# Nanobody substitutions against a DUF1064 domain-containing protein

The target is a DUF1064 domain-containing protein from Sphingomonadales.

Target sequence: MNGHIHDSRKEARRCNDLHILQSAGAIIGLRNQPRYDFHIAGRPVRMGNGQCARVTLDFAYFEIPGERAVAEDVKGRSKLADSRDWPLRRAIFKALYPEIELREIR

Starting nanobody, numbered sequentially along the chain: QVQLQESGGGLVQPGGSLRLSCAASGSIFYIYQMGWYRQVPGKERELVATIDDRGSTKFADSARGRFTISRGNAKNTVYLQMNNLKPEDTAVYYCWSVIEGLIRRLTWGQGTQVTVSS

Modelled complex:
């Protein structure tokens, strides 16, 4: 599994596919489990427990050509605990990172 | 701003070797990944090799077994050792880096020419 643990078979399959794309030069900068901390006006958005509010997605990379920044979230049953917050976190992510194309992989 | 400066290109005979270097400078927060692409005039850039912040490497099929990639101790420099060079390796070689920070940025160097001719 390309040296890391995945939450589902879909996630593992997508990881393998993305590594093939990177080896072929279609994407670069592939990162698993990218974390995006939320900052507003340069300040971290802190939750009541003191931790920075954030979203962790499944993959991030840049497409070649064009250098489009992409972040992916692979939908599967292994993410049920995160699903209650997802609409809010997705909206905040899109607002804070408008240059990143978010793809929800089914 | 981060700038990438390549060096080590040149003219070499088939079967020869070259070592390319790329040094990152400027306001560097964290370099997650570095690597090399190459471009033959009139064609799109193609991957040669990547190396991440943990030292994990990937190579294009055309480079596997002949090229190695490494990072310097400070992780701001990447090296591409190219052995058993062939005429089809002739290209402009571009260093690239992915910089981590509040946003991820992809940066390219200006390129260094590698020419392999008999």
């Amino acid at each position: 599994m390309n040296g890391h643990i995945h939450d589902s078979r879909k996630e593992a399959r997508r990881c393998n596919d993305l590594h093939i794309l990177q080896s072929a030069g279609a994407i670069i900068g592939l990162r698993n489990q990218p974390r995006y901390d939320f900052h507003i006006a340069g300040r971290p958005v802190r939750m009541g427990n003191g931790q920075c509010a954030r979203v962790t997605l499944d993959f991030a990379y840049f497409e070649i050509p064009g250098e489009r920044a992409v972040a992916e979230d692979v939908k599967g049953r292994s993410k049920l605990a995160d699903s209650r917050d997802w609409p809010l976190r997705r909206a905040i992510f899109k607002a804070l990172y408008p240059e990143i194309e978010l793809r929800e992989i089914r | 701003q981060v700038q990438l400066q390549e060096s080590g290109g040149g003219l070499v005979q088939p079967g020869g070797s070259l070592r390319l270097s790329c040094a990152a400078s400027g306001s560097i927060f964290y370099i997650y990944q570095m690597g090399w692409y190459r471009q033959v005039p009139g064609k799109e850039r193609e991957l040669v090799a990547t190396i991440d912040d943990r030292g994990s490497t990937k190579f294009a099929d055309s480079a596997r077994g002949r090229f190695t990639i490494s990072r310097g101790n400070a992780k701001n420099t990447v090296y591409l050792q190219m052995n058993n060079l062939k005429p089809e390796d002739t290209a402009v070689y571009y260093c690239w880096s992915v910089i981590e920070g509040l946003i991820r940025r992809l940066t390219w160097g200006q390129g260094t020419q590698v020419t392999v001719s008999s």

All structures and binding effects here are computed predictions, not measurements.

1. Binder L106, in CDR3, rests against target I28, F62 and E67. How does L106S change binding? Result: It is predicted to erode binding, so the starting design remains the parent. The mutant cannot be placed on the target with confidence. Serine is small and polar, and probably cannot replace leucine against the nonpolar side chains of target I28 and F62.

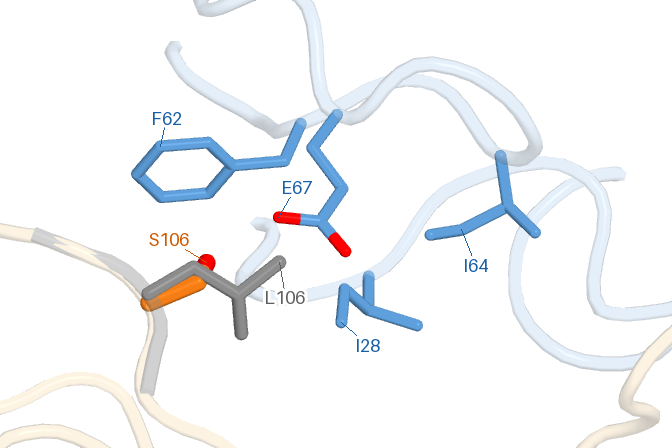
L106S laid onto the parent's pose near target I28, F62, I64 and E67, with the old side chain gray, the new one orange and target residues blue. Each close-up shows one of several predicted models, with close polar atoms joined by dashes; the description keeps to bonds found in a majority of the models.

2. Binder Q33, in CDR1, hydrogen-bonds to the backbone of target G29. What is the expected outcome of Q33V relative to the parent? Result: Binding is likely impaired, and the substitution is dropped. No reliable pose emerges. Valine has no polar group and branches close to the backbone, and either feature might suit this spot poorly.

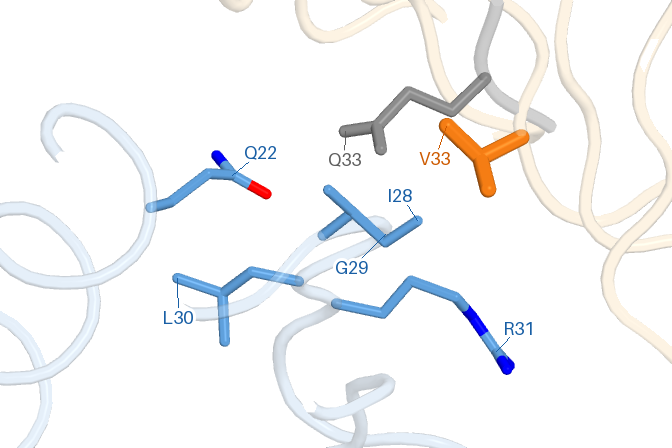
Q33V with target Q22, I28, G29, L30 and R31.

3. Binder Y32, in CDR1, hydrogen-bonds to the backbone of target L30 and lies against target R31. Does Y32F hurt binding? Result: No, it is predicted to help greatly, and this mutant becomes the parent. Phenylalanine gives up the hydrogen bond but contacts target G29, L30 and R31. Without the hydroxyl, the ring may settle more closely along this loop.

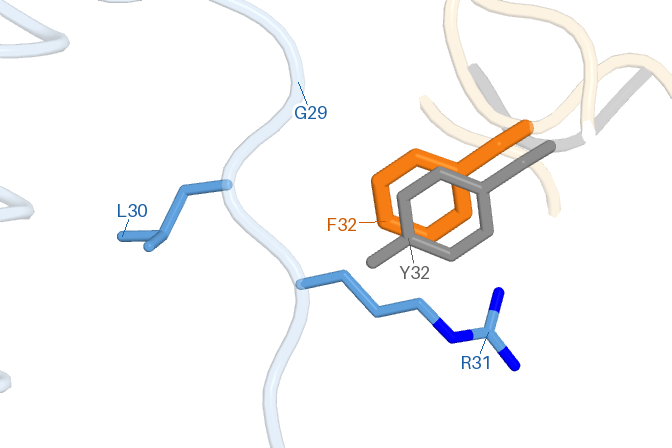
Y32F with target G29, L30 and R31.

4. Binder R105, in CDR3, only grazes target F62. Can R105Y be made without losing binding? Result: No, predicted binding drops sharply, and the parent stays. The mutant has no dependable pose. So light a contact does not explain the loss, though arginine may matter through its charge or the shape of CDR3.

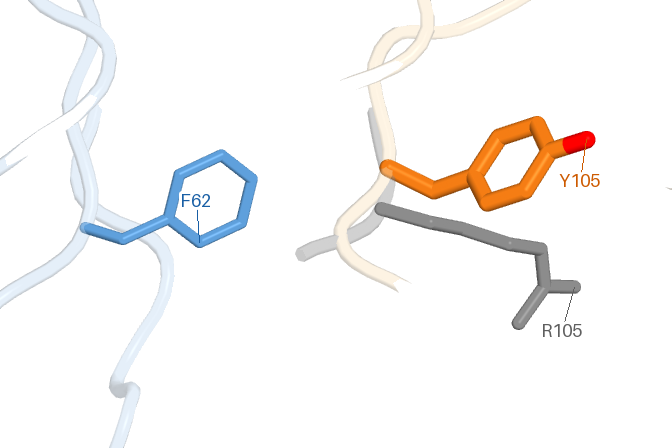
R105Y with target F62.

5. Binder L106 still sits against target I28, F62 and E67. What is the expected affinity change for L106V? Result: A large decrease is predicted, so leucine stays. The binding pose becomes uncertain. Valine is nonpolar but shorter and differently branched, which suggests that hydrophobicity alone is not enough here.

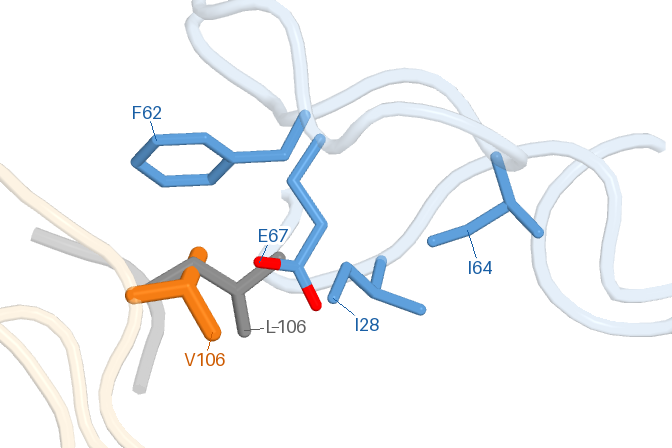
L106V with target I28, F62, I64 and E67.

6. Binder K58, in CDR2, hydrogen-bonds to target H19. How does K58N change binding? Result: It boosts predicted binding and is carried forward. Asparagine contacts target S23 instead, while binder I103 loses touch with target E99. A shorter, uncharged side chain may fit beside this target helix better than a long, flexible lysine.

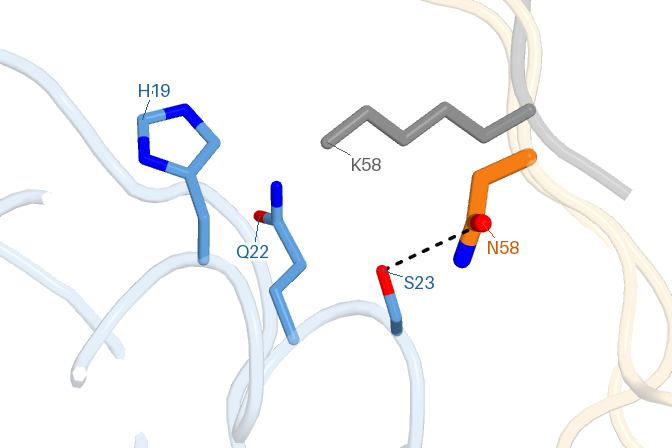
K58N with target H19, Q22 and S23.

7. In this parent, binder F32 lies along target G29 and L30. What is the expected outcome of F32H? Result: Binding is likely impaired, and phenylalanine is kept. Histidine touches target R31 instead, while binder Q33 gains contact with target G29. The smaller, more polar ring seems to cover the loop less well.

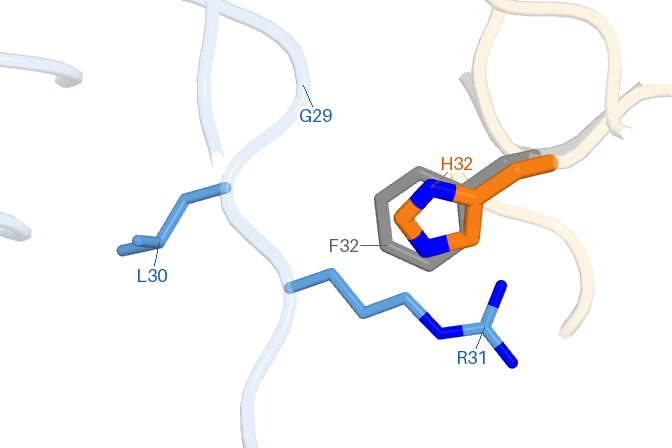
F32H with target G29, L30 and R31.

8. Binder N58 contacts target S23. Does N58I hurt binding? Result: No, it helps in the prediction, and the mutant becomes the parent. Isoleucine meets both target Q22 and S23, and binder Q33 moves against target G29. A compact nonpolar side chain probably covers this helix surface better than either asparagine or lysine.

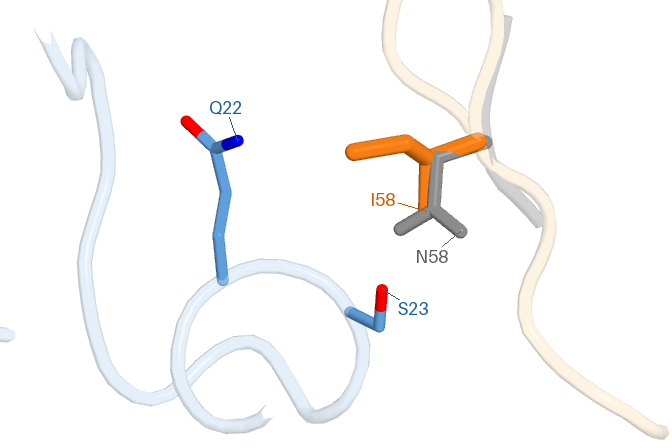
N58I with target Q22 and S23.

9. Binder L106 again touches target I28, F62 and E67. Can L106H be made without losing binding? Result: No, predicted binding drops, so the parent is unchanged. Histidine stays against target F62 and E67 and hydrogen-bonds to E67, but leaves target I28. The pose shifts: binder Q33 gains a hydrogen bond to the target L30 backbone and a contact with target R31, and binder Y37 hydrogen-bonds to target Q22. Binder F32, however, comes away from target G29, L30 and R31. The new polar contacts apparently do not repay the lost packing.

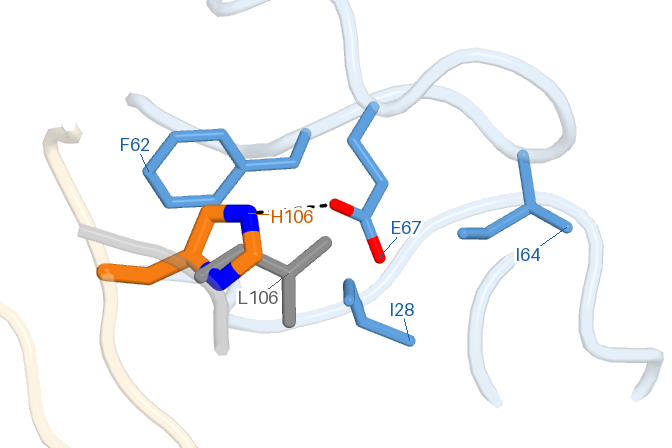
L106H with target I28, F62, I64 and E67.

10. Binder F29, in CDR1, has no consistent contact with the target. What is the expected affinity change for F29G? Result: None to speak of is predicted, and the substitution is not kept. Glycine makes no lasting contact either, so the ring appears to add little to the interface.

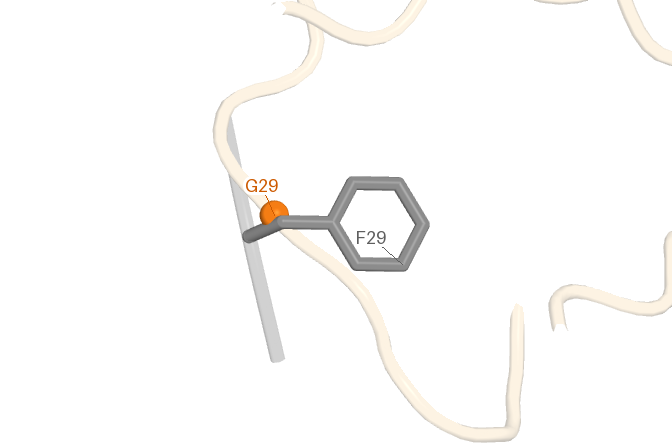
F29G, with no target residue close enough to draw.

11. Binder F32 now spans target G29, L30 and R31. How does F32L change binding? Result: It erodes predicted binding and is set aside. Leucine holds no stable contact, and binder E100 loses its contact with target R31. Taken with tyrosine and histidine, this suggests that the site prefers a ring that is both flat and nonpolar.

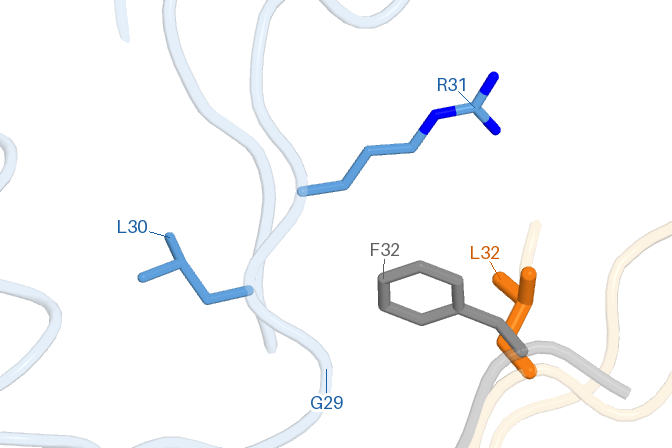
F32L with target G29, L30 and R31.

12. Binder L102, in CDR3, lightly brushes target H39 and Y97. What is the expected outcome of L102I? Result: Binding is likely comparable to the parent's, and leucine stays. Isoleucine just skims target Y97. With such marginal contact, the branching of the side chain probably matters little.

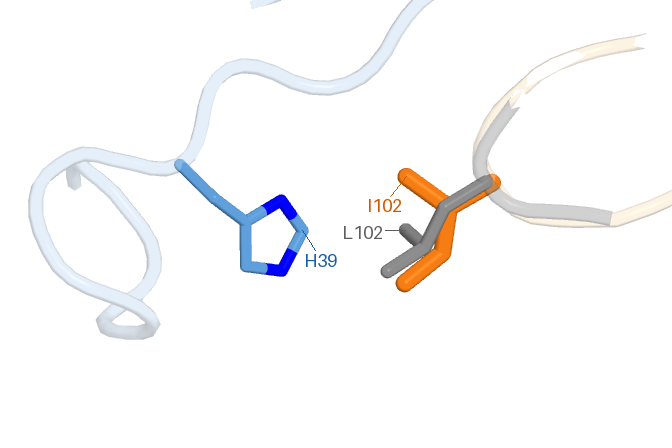
L102I with target H39.

13. Binder I99, in CDR3, makes no sustained contact with the target. Does I99T hurt binding? Result: No, it is predicted to help, and the mutant becomes the parent. Threonine makes no sustained contact either, so the contacts do not explain the gain. An indirect effect on the shape of CDR3 is possible.

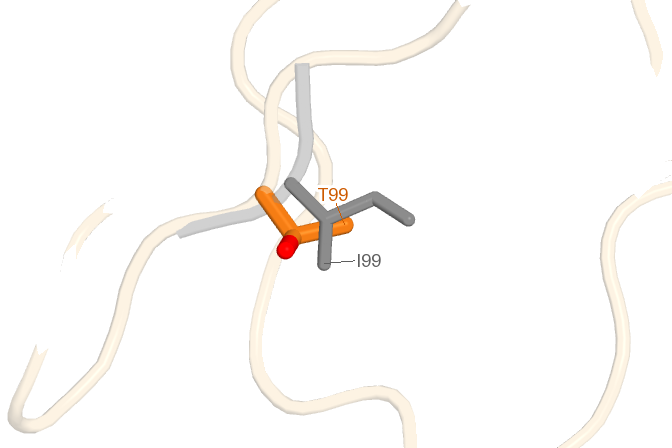
I99T, with no target residue close enough to draw.

14. Binder Q33 now hydrogen-bonds to target Q22 and to the backbone of target G29, which it also rests against. Can Q33S be made without losing binding? Result: Yes, predicted binding holds about steady, though without a gain the parent keeps glutamine. Serine only grazes target G29, so glutamine's hydrogen bonds appear dispensable in this parent. The earlier loss with valine may therefore reflect its branched, nonpolar side chain more than a missing bond.

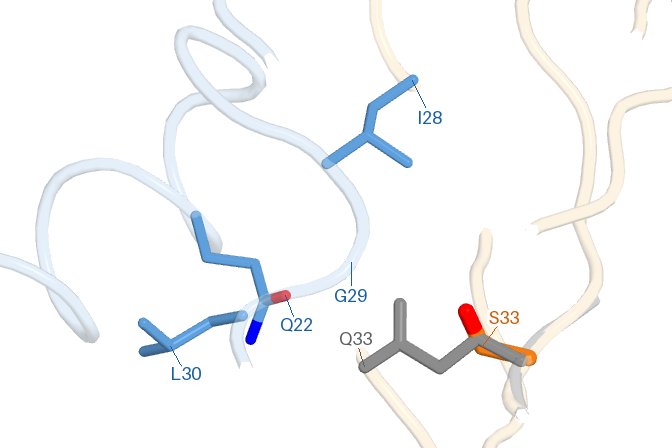
Q33S with target Q22, I28, G29 and L30.

15. Binder V98, in CDR3, sits against target G29 and F62. What is the expected affinity change for V98R? Result: A large decrease is predicted, and valine stays. No convincing pose is found. A long, charged arginine probably cannot fit where a small nonpolar side chain meets the target's ring.

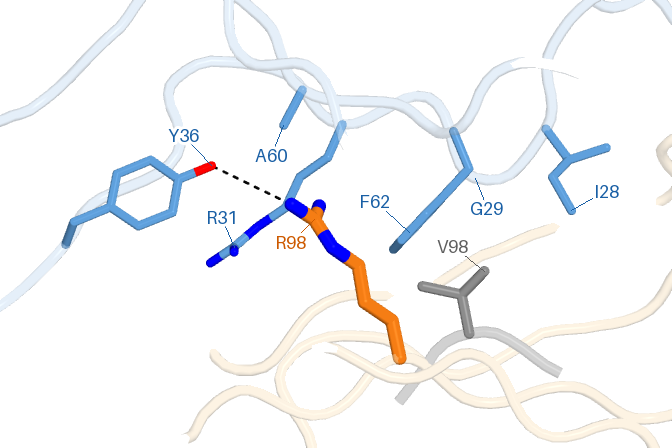
V98R with target I28, G29, R31, Y36, A60 and F62.

16. Binder L106 retains its contacts with target I28, F62 and E67. How does L106I change binding? Result: It erodes predicted binding and is not kept. Isoleucine touches the same target residues, and binder V98 gains contact with target I28. However, binder Y37 no longer packs against target G25, nor binder W108 against target I28. The different branching may disturb these neighbors, consistent with leucine's shape suiting the site better than any replacement tried.

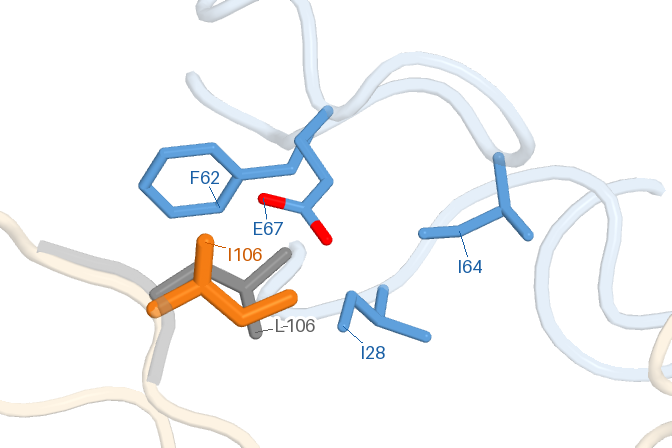
L106I with target I28, F62, I64 and E67.

The best design overall is Y32F+K58I+I99T. It is predicted to bind far better than the starting nanobody, with a confidently modelled interface.

Final sequence: QVQLQESGGGLVQPGGSLRLSCAASGSIFYIFQMGWYRQVPGKERELVATIDDRGSTIFADSARGRFTISRGNAKNTVYLQMNNLKPEDTAVYYCWSVTEGLIRRLTWGQGTQVTVSS

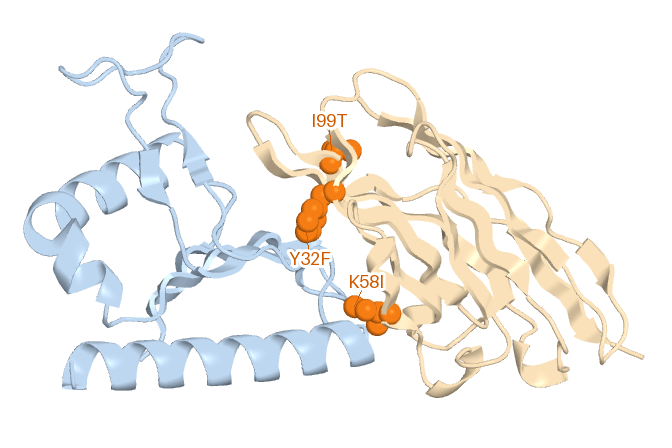
The whole final complex, with the target pale blue, the binder pale orange and the side chains that differ from the start as orange spheres.

The predictions favor a binder that covers the target's nonpolar patch of I28, F62 and I64 with well-fitted hydrophobic side chains. Binder L106 and V98 are central, with leucine preferred at 106 and the small valine preferred over arginine at 98. Around them, binder Y37, W96, R104 and W108 add packing, and hydrogen bonds join binder Y37 to the target G25 backbone, binder R104 to the target G29 backbone and binder W108 to target E67. These supporting residues were not varied, so their importance is inferred from the model alone.

Along target G29 to R31, the predictions favor a flat, nonpolar phenylalanine at binder position 32, while binder E100 forms a salt bridge with target R31. Binder position 33 accepts a polar glutamine or serine. Beside target Q22 and S23, they favor a compact nonpolar isoleucine at binder position 58. Threonine at binder 99 and arginine at binder 105 are also preferred, for reasons the contacts leave open, while binder positions 29 and 102 tolerate the changes tried.

The predictions argue against smaller, polar or differently branched residues at binder 106, a long charged side chain at 98, valine at 33, tyrosine at 105, and tyrosine, histidine or leucine at 32. On this surface, they tend to favor close packing over extra hydrogen bonds.